# A minibinder for a BFN domain-containing protein

The target is a BFN domain-containing protein from Planctomycetota.

Target sequence: MMIEMVLSRIVTSDKRETQLIWLKEREGERSFAILIGPCEARAIEYHIKKFPTPRPLTHDLLASVITELNCQLERIEITELKNGIYFARLIIRQDGEVVEVDSRPSDAIALALRHNSPIFCAEKVIEEAAQFP

Starting binder: MLRVTVYDVKAGEDHSVDIPMAEIVQLATPAERRAAIRPELLAFFRRHFPANGDPNNLSRSDRGLMEFLVEQLARIANRRRAAQ

Modelled complex:
Amino acid sequence: MMIEMVLSRIVTSDKRETQLIWLKEREGERSFAILIGPCEARAIEYHIKKFPTPRPLTHDLLASVITELNCQLERIEITELKNGIYFARLIIRQDGEVVEVDSRPSDAIALALRHNSPIFCAEKVIEEAAQFP
Amino acid sequence: MLRVTVYDVKAGEDHSVDIPMAEIVQLATPAERRAAIRPELLAFFRRHFPANGDPNNLSRSDRGLMEFLVEQLARIANRRRAAQ
């Protein structure tokens, strides 16, 4: 079962390259954190804070490619948690057909935010994340 | 000293706390051996994370989340904890 999620928090520190993001159920109370890299964290933070950049960030470019190819990012899905690794996919519509693209959740979220696409998570992932910090 | 910043996406606000490295080590220590955590840090965790209580008296799921957060913050501060 797929559950709609929202990005609720970004947690950063001043001495390290890694950051955390929190996803929370849109219509519920469950949440979990994902450890992400600095590039993806910058992409997410800059977009939600509306920081200008002189040149497009990598995720700006990727979002533009989807648009310029006349595709629609319908949603992203976080589908599995295996051995501490989260798996995601992009659900892209092209000419009425669905194309699924494997992705890290951090990249998928950065793109979803740019396209205002909903974020979904398999309920089993939410449950598994709650059992392990 | 490690500065941790939480950006609350809904409120559009940053909130920060400074955590000395000695205190990061205490947060990673099992509860039965852990020194008392300062009230200000407890308040910060309670306010900004999905926990319903004191880290020393949390439910199992809340404790697991607290320990996960502490481990990730320790990895951020120390990199040596990334060897999992």
């Amino acid at each position: 079962m797929m559950i709609e999620m929202v990005l609720s928090r970004i947690v950063t520190s001043d001495k390290r390259e890694t950051q955390l993001i929190w996803l929370k159920e849109r219509e519920g109370e469950r949440s979990f954190a994902i450890l992400i890299g600095p590039c993806e964290a910058r992409a997410i933070e800059y977009h939600i804070k509306k920081f200008p950049t002189p040149r497009p960030l990598t995720h700006d470019l990727l979002a533009s490619v989807i648009t310029e190819l006349n595709c629609q990012l319908e949603r992203i899905e976080i589908t599995e948690l295996k051995n501490g690794i989260y798996f995601a996919r992009l659900i892209i519509r092209q000419d009425g057909e669905v194309v699924e693209v494997d992705s890290r959740p951090s990249d998928a979220i950065a793109l979803a935010l740019r396209h205002n696409s909903p974020i979904f998570c398999a309920e089993k992932v939410i449950e598994e994340a709650a059992q392990f910090p | 000293m490690l500065r941790v910043t939480v950006y609350d996406v809904k409120a559009g606000e940053d909130h920060s706390v400074d955590i000395p490295m000695a205190e990061i080590v205490q947060l990673a220590t099992p509860a039965e051996r852990r020194a008392a955590i300062r009230p200000e840090l407890l308040a910060f965790f309670r306010r900004h994370f999905p926990a319903n209580g004191d880290p020393n008296n949390l439910s199992r799921s809340d404790r697991g989340l607290m320990e996960f957060l502490v481990e990730q913050l320790a990895r951020i501060a120390n990199r040596r904890r990334a060897a999992q």

All structures and binding outcomes here are computed predictions, and none comes from an experiment.

## Helix 3 and the first strand

The first variant of the binder has histidine in place of Gln72, which grazes target Leu35, and glycine in place of Asn78, which has no steady contact. The pair is expected to enhance affinity, and this becomes the parent sequence. The binder shifts, but neither new residue holds a contact that explains the gain.

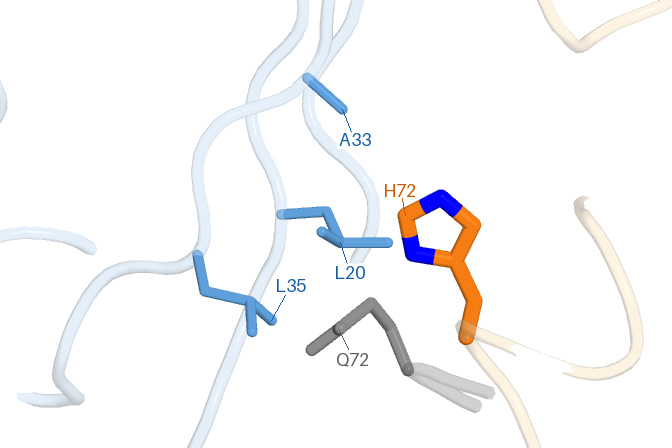
Histidine in place of Gln72 near target Leu20, Ala33 and Leu35, with the old side chain gray, the new one orange and target residues blue. These views use one predicted model apiece and draw its polar contacts as dashes; the text follows the consensus of the predictions, so the two can differ.

Next come proline in place of Val6, isoleucine in place of Val9 and leucine in place of Phe68. The originals rest on target Arg9 and Val11, Leu7 through Arg9, and Trp22, respectively. Expected affinity falls sharply, and no reliable binding position emerges. Proline, lacking an amide hydrogen, may distort the first strand.

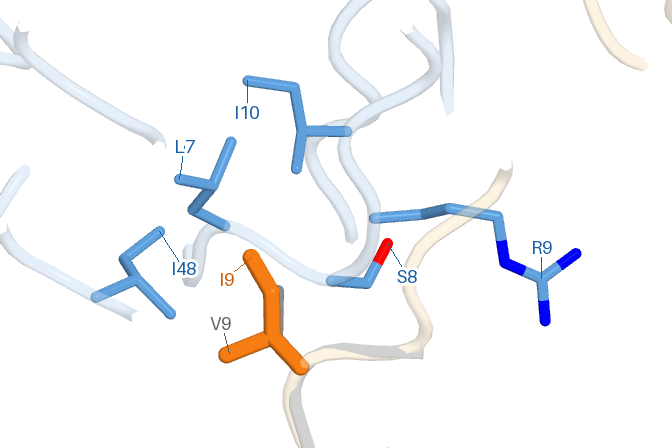
Isoleucine in place of Val9, with target Leu7 through Ile10 and Ile48.

Another variant puts serine in place of Thr5, leucine in place of Val9 and methionine in place of Asn52. The first two positions pair with the target backbone at Thr12 and Ser8, while Asn52 touches target Ala130 and Phe132. These mutations are expected to reduce affinity. Both pairings survive and Leu9 reaches target Ile48, but the binder moves and gives up contacts with target Arg9 and Val11, perhaps outweighing that addition.

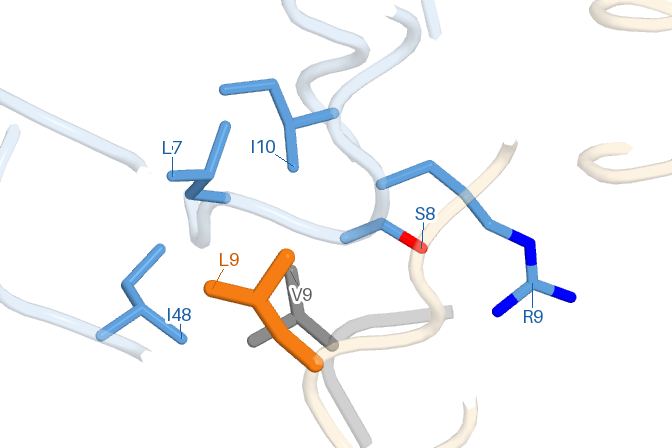
Leucine in place of Val9, with target Leu7 through Ile10 and Ile48.

## The helices and the strand's flanks

Valine in place of Ile37 and glutamate in place of Ser61 alter positions without steady contacts. Expected affinity declines. Neither gains a partner, and binder Leu65 replaces Pro50 against target Trp22, suggesting an indirect effect.

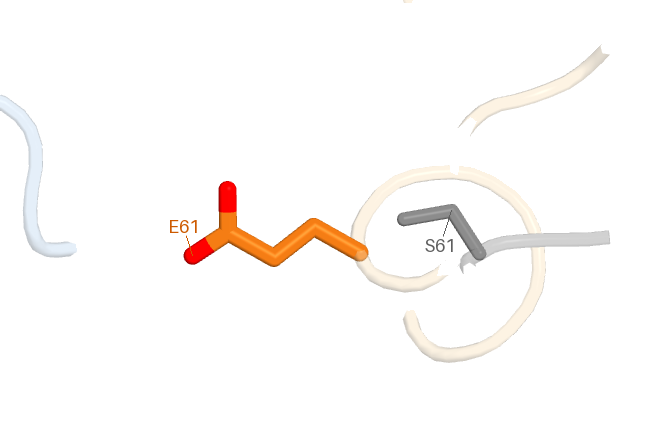
Glutamate in place of Ser61, with no target residue close enough to draw.

Leucine in place of Phe68, which lies on target Trp22, now accompanies tryptophan in place of the noncontacting Arg75. This is expected to reduce affinity greatly, and the model finds no convincing complex. Losing aromatic packing may contribute.

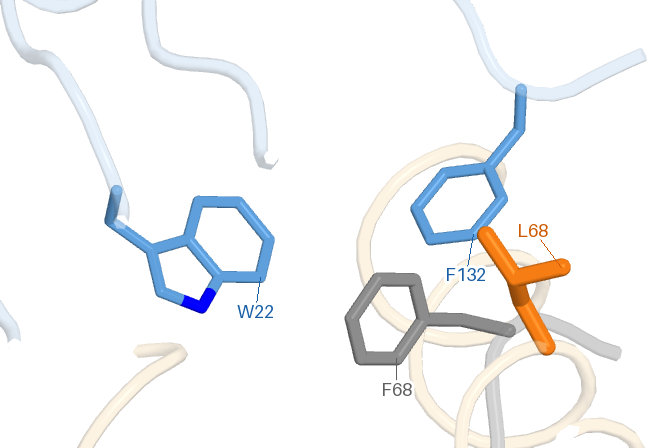
Leucine in place of Phe68, overlaid on the parent's pose, with target Trp22 and Phe132.

Histidine in place of Arg3, which hydrogen-bonds to target Ser13 and Asp14, comes with lysine in place of Pro55 and tyrosine in place of Arg75, both clear of the target. A large loss of affinity is expected. His3 still bonds to target Asp14, but binder Phe49 leaves target Val11; the contacts hardly explain so large a drop.

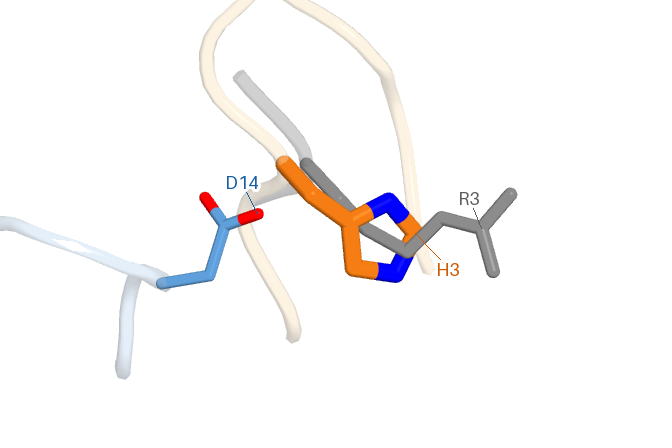
Histidine in place of Arg3, beside target Asp14.

Alanine in place of binder Asp14, the salt-bridge partner of target Lys49, is paired with phenylalanine in place of the free Arg75. Predicted affinity drops steeply, with no dependable docking. The missing charge may matter, although every variant with an aromatic residue at 75 fares poorly.

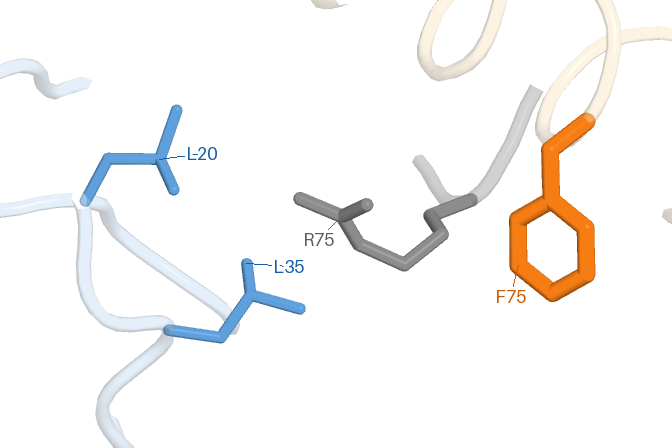
Phenylalanine in place of Arg75, overlaid on the parent's pose, with target Leu20 and Leu35.

Alanine in place of Gly64 and valine in place of both His72 and Ile76 change helix positions that lack steady contacts. Together they are expected to reduce affinity substantially. The new residues find no partners, and binder His48 and Pro50 release target Arg9 and Trp22. Valine's low helix propensity may be involved.

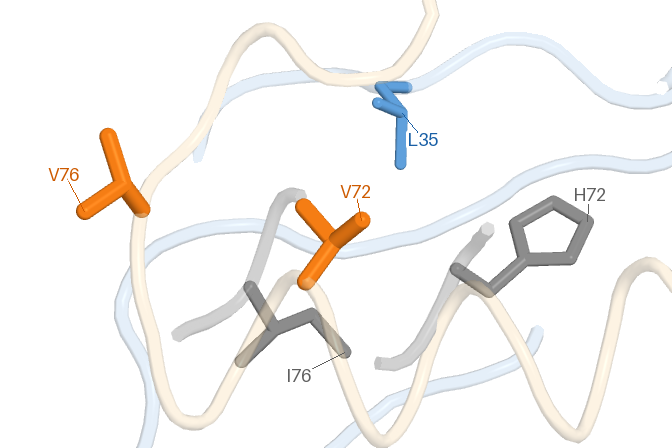
Valine in place of His72 and Ile76, with target Leu35 and the old binder overlaid on the new pose.

## The surface around target Trp22

Valine in place of Thr5, leucine in place of Phe68 and leucine in place of Ile76 follow. Thr5 pairs with target Thr12, Phe68 touches target Trp22, and Ile76 is unengaged. Affinity is expected to fall far, and the binder's placement is uncertain. Leu68 recurs in such losses, though never alone.

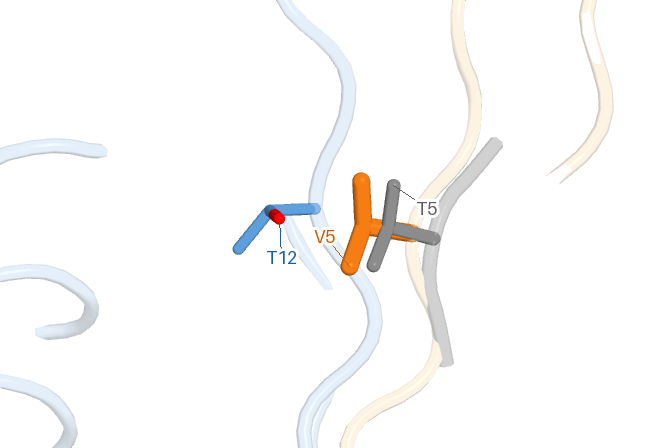
Valine in place of Thr5, beside target Thr12.

Alanine in place of Gly64 and glutamine in place of Leu65, neither in steady contact, join methionine in place of Phe68, the neighbor of target Trp22. The set is expected to enhance affinity greatly and becomes the parent sequence. In a shifted pose, Gln65 hydrogen-bonds to target Arg9 and lies against Trp22, while Met68 meets target Ala33. Binder Asp62 forms a salt bridge with target Arg9, and Ser61 bonds to target Ser31. This polar network plausibly anchors the helix, though no single mutation can be credited.

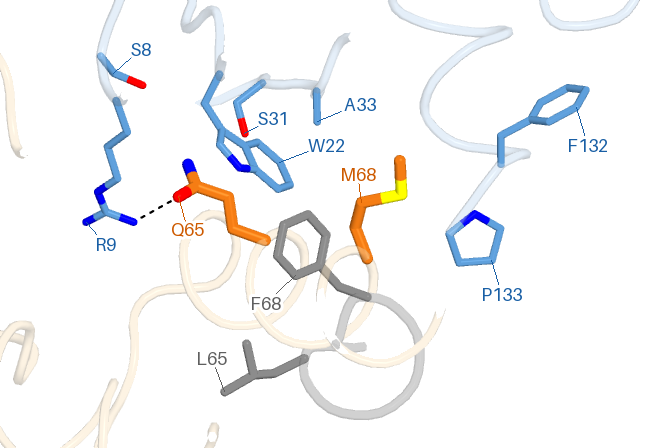
Glutamine in place of Leu65 and methionine in place of Phe68, with target Arg9, Trp22, Ser31 and Ala33 and the old binder overlaid on the new pose.

The next variant has lysine in place of the noncontacting Glu13, glutamate in place of Ser61 and phenylalanine in place of Met68. The latter two originals touch target Ser31 and Ala33. Expected affinity is much lower. Yet Glu61 forms a salt bridge with target Lys24, and Phe68 covers target Leu20, Trp22 and Ala33. Binder Phe49 leaves target Arg9, but the contacts offer little explanation.

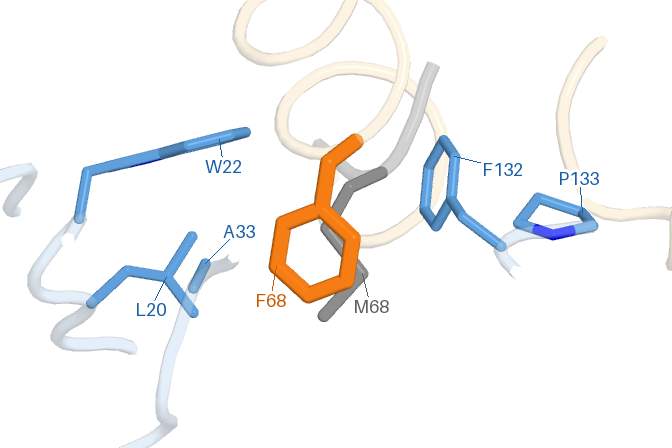
Phenylalanine in place of Met68, with target Leu20, Trp22 and Ala33.

## The strand edge and the helix face

Isoleucine in place of Tyr7, which covers target Ile10, Ile48 and Lys49, accompanies phenylalanine in place of His72, now against target Thr18 and Leu35. They are expected to reduce affinity markedly. Ile7 misses target Ile48, and although Phe72 touches more of the target, the binder loses salt bridges to target Arg9 and Glu17. Added packing apparently does not compensate.

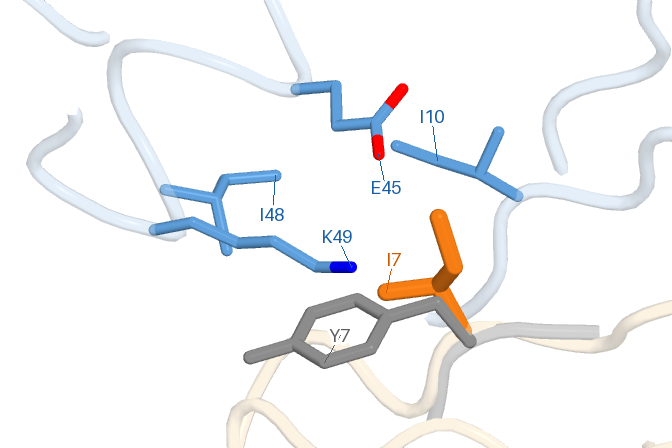
Isoleucine in place of Tyr7, with target Ile10, Glu45, Ile48 and Lys49.

Isoleucine in place of Leu2, glutamine in place of Arg3 and glutamate in place of Tyr7 alter residues touching target Ser13, Asp14 and the Ile10 patch, respectively. The predicted loss is severe, with no credible bound arrangement. A carboxylate probably suits the target's isoleucines poorly.

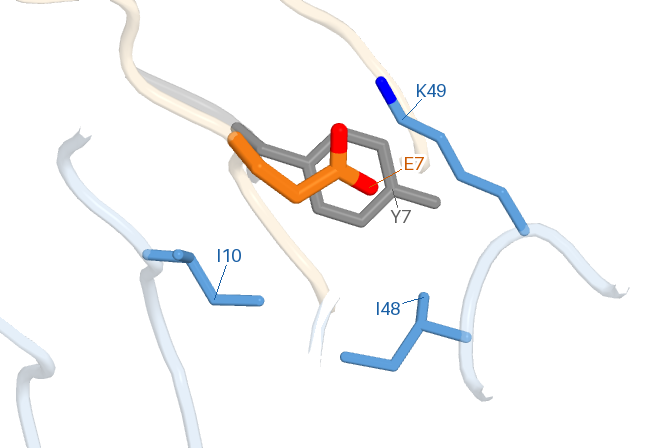
Glutamate in place of Tyr7, with target Ile10, Ile48 and Lys49.

Tyrosine in place of the free Glu67 comes with phenylalanine in place of Met68, on target Ala33, and arginine in place of His72, on target Thr18 and Leu35. Expected affinity plunges, and docking is unreliable. A long, charged side chain may fit badly beside target Leu35.

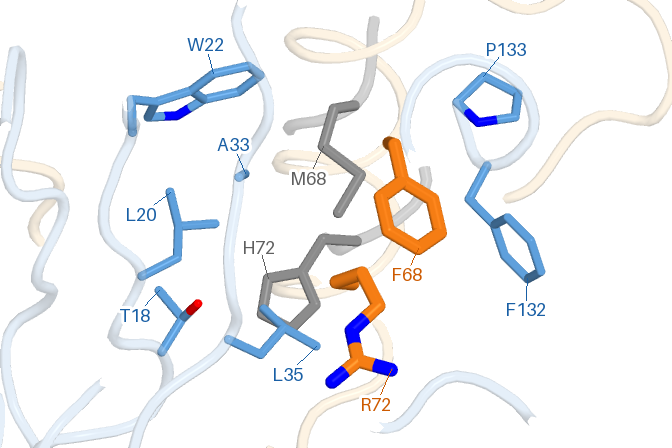
Arginine in place of His72 and phenylalanine in place of Met68, overlaid on the parent's pose, with target Thr18, Trp22, Ala33 and Leu35.

Alanine in place of Tyr7 and valine in place of Met68 shorten the residues on the target's Ile10 patch and Ala33, alongside tyrosine in place of the unengaged Glu71. This is expected to reduce affinity considerably. Ala7 keeps only its backbone pairing, and Val68 touches target Pro133 instead, so lost packing is a likely cause.

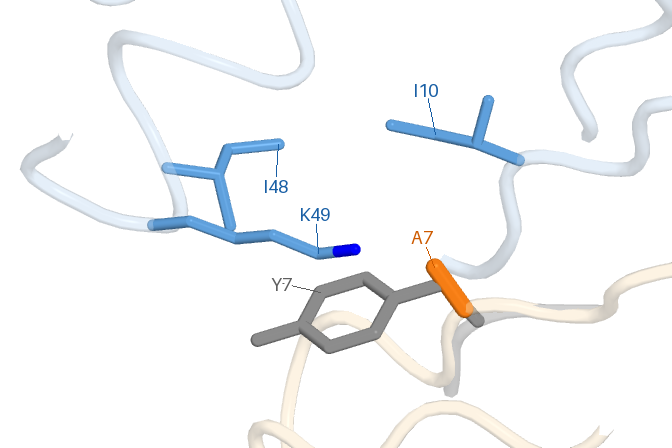
Alanine in place of Tyr7, with target Ile10, Ile48 and Lys49.

## Around target Arg9 and Ser31

Arginine in place of Thr5, paired with target Thr12, joins leucine in place of Phe49, which rests on target Arg9. Much weaker binding is predicted. Arg5 forms a salt bridge with target Glu45 but approaches the like charge of Lys49. Binder Asp8 takes over target Arg9 from Asp62, possibly loosening the helix.

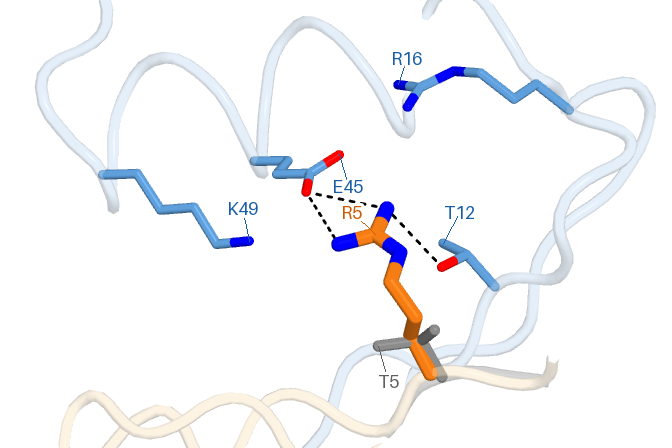
Arginine in place of Thr5, with target Thr12, Arg16, Glu45 and Lys49.

Isoleucine in place of Val9, valine in place of Gln65 and lysine in place of the free Glu71 come next. Val9 touches target Leu7, Ser8 and Ile48, and Gln65 bonds to target Arg9. The combination is expected to reduce affinity sharply. Ile9 packs more widely and Val65 still touches target Trp22, but valine cannot supply glutamine's side-chain hydrogen bond, a plausible cost.

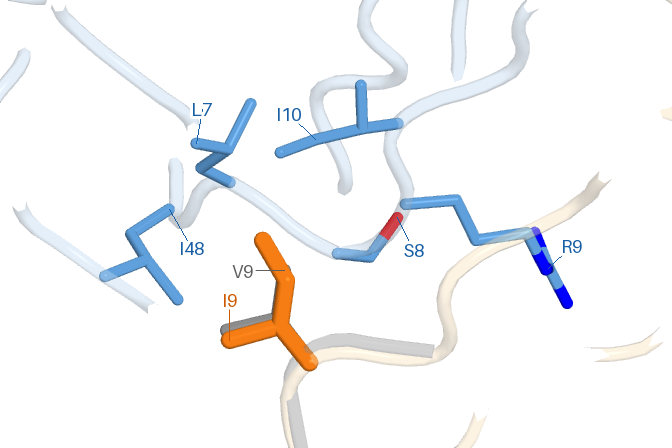
Isoleucine in place of Val9, with target Leu7 through Ile10 and Ile48.

Valine in place of the noncontacting Ile37 is combined with glutamate in place of Ser61, bonded to target Ser31, and phenylalanine in place of Met68, on target Ala33. These are expected to enhance affinity, and all are kept. Glu61 pairs with target Lys24 despite nearby Glu29, while Phe68 spans target Leu20, Trp22, Ala33 and Leu35, a hydrophobic surface that should suit a ring. The same two mutations fare badly with Lys13 and Ile37, so that earlier loss may stem from the charge reversal, though position 37 also differs.

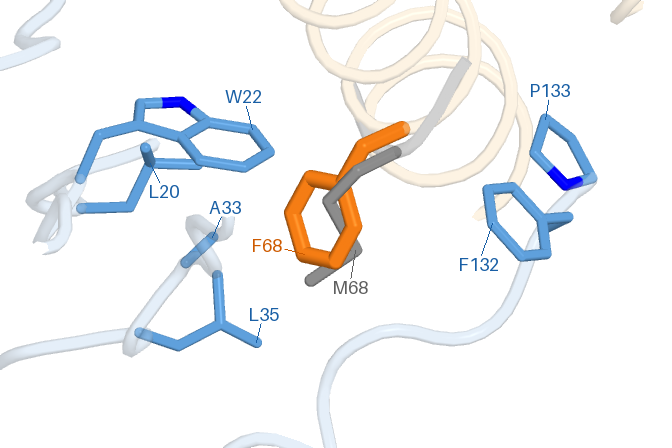
Phenylalanine in place of Met68, with target Leu20, Trp22, Ala33 and Leu35.

## What the target favors

This last variant is the best overall, with a confidently modelled interface and far higher expected affinity than the start.

Final binder: MLRVTVYDVKAGEDHSVDIPMAEIVQLATPAERRAAVRPELLAFFRRHFPANGDPNNLSREDRAQMEFLVEHLARIAGRRRAAQ

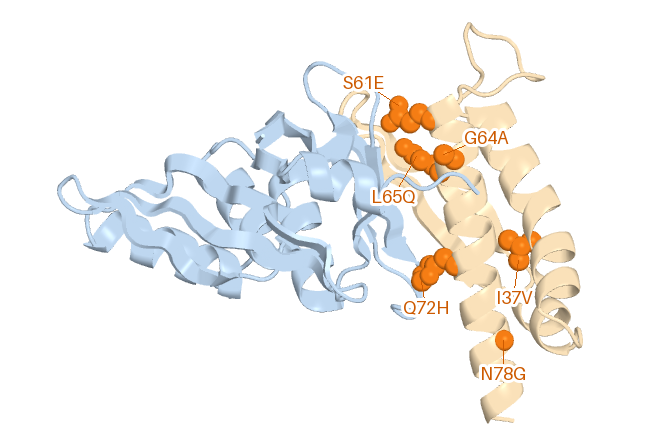
The final complex, with the target pale blue, the binder pale orange and side chains that differ from the start as orange spheres.

The predictions favor a binder strand whose residues 3, 5, 7 and 9 pair with the target backbone at Asp14, Thr12, Ile10 and Ser8. They favor aromatic Tyr7 over the target's isoleucines, compact Val9, and an acid at binder position 14 facing target Lys49.

On helix 3, they favor Asp62 and Gln65 as polar partners for target Arg9, Phe68 on the patch around target Trp22, and His72 by target Thr18 and Leu35. Glu61 toward target Lys24 appears useful only in some sequence contexts.

Poorly predicted variants carry proline in the strand, replacements for Tyr7, larger residues at 9, lysine at 13, leucine or valine at 68, or aromatics at 75. These are best avoided, with the caution that each appears only alongside other mutations.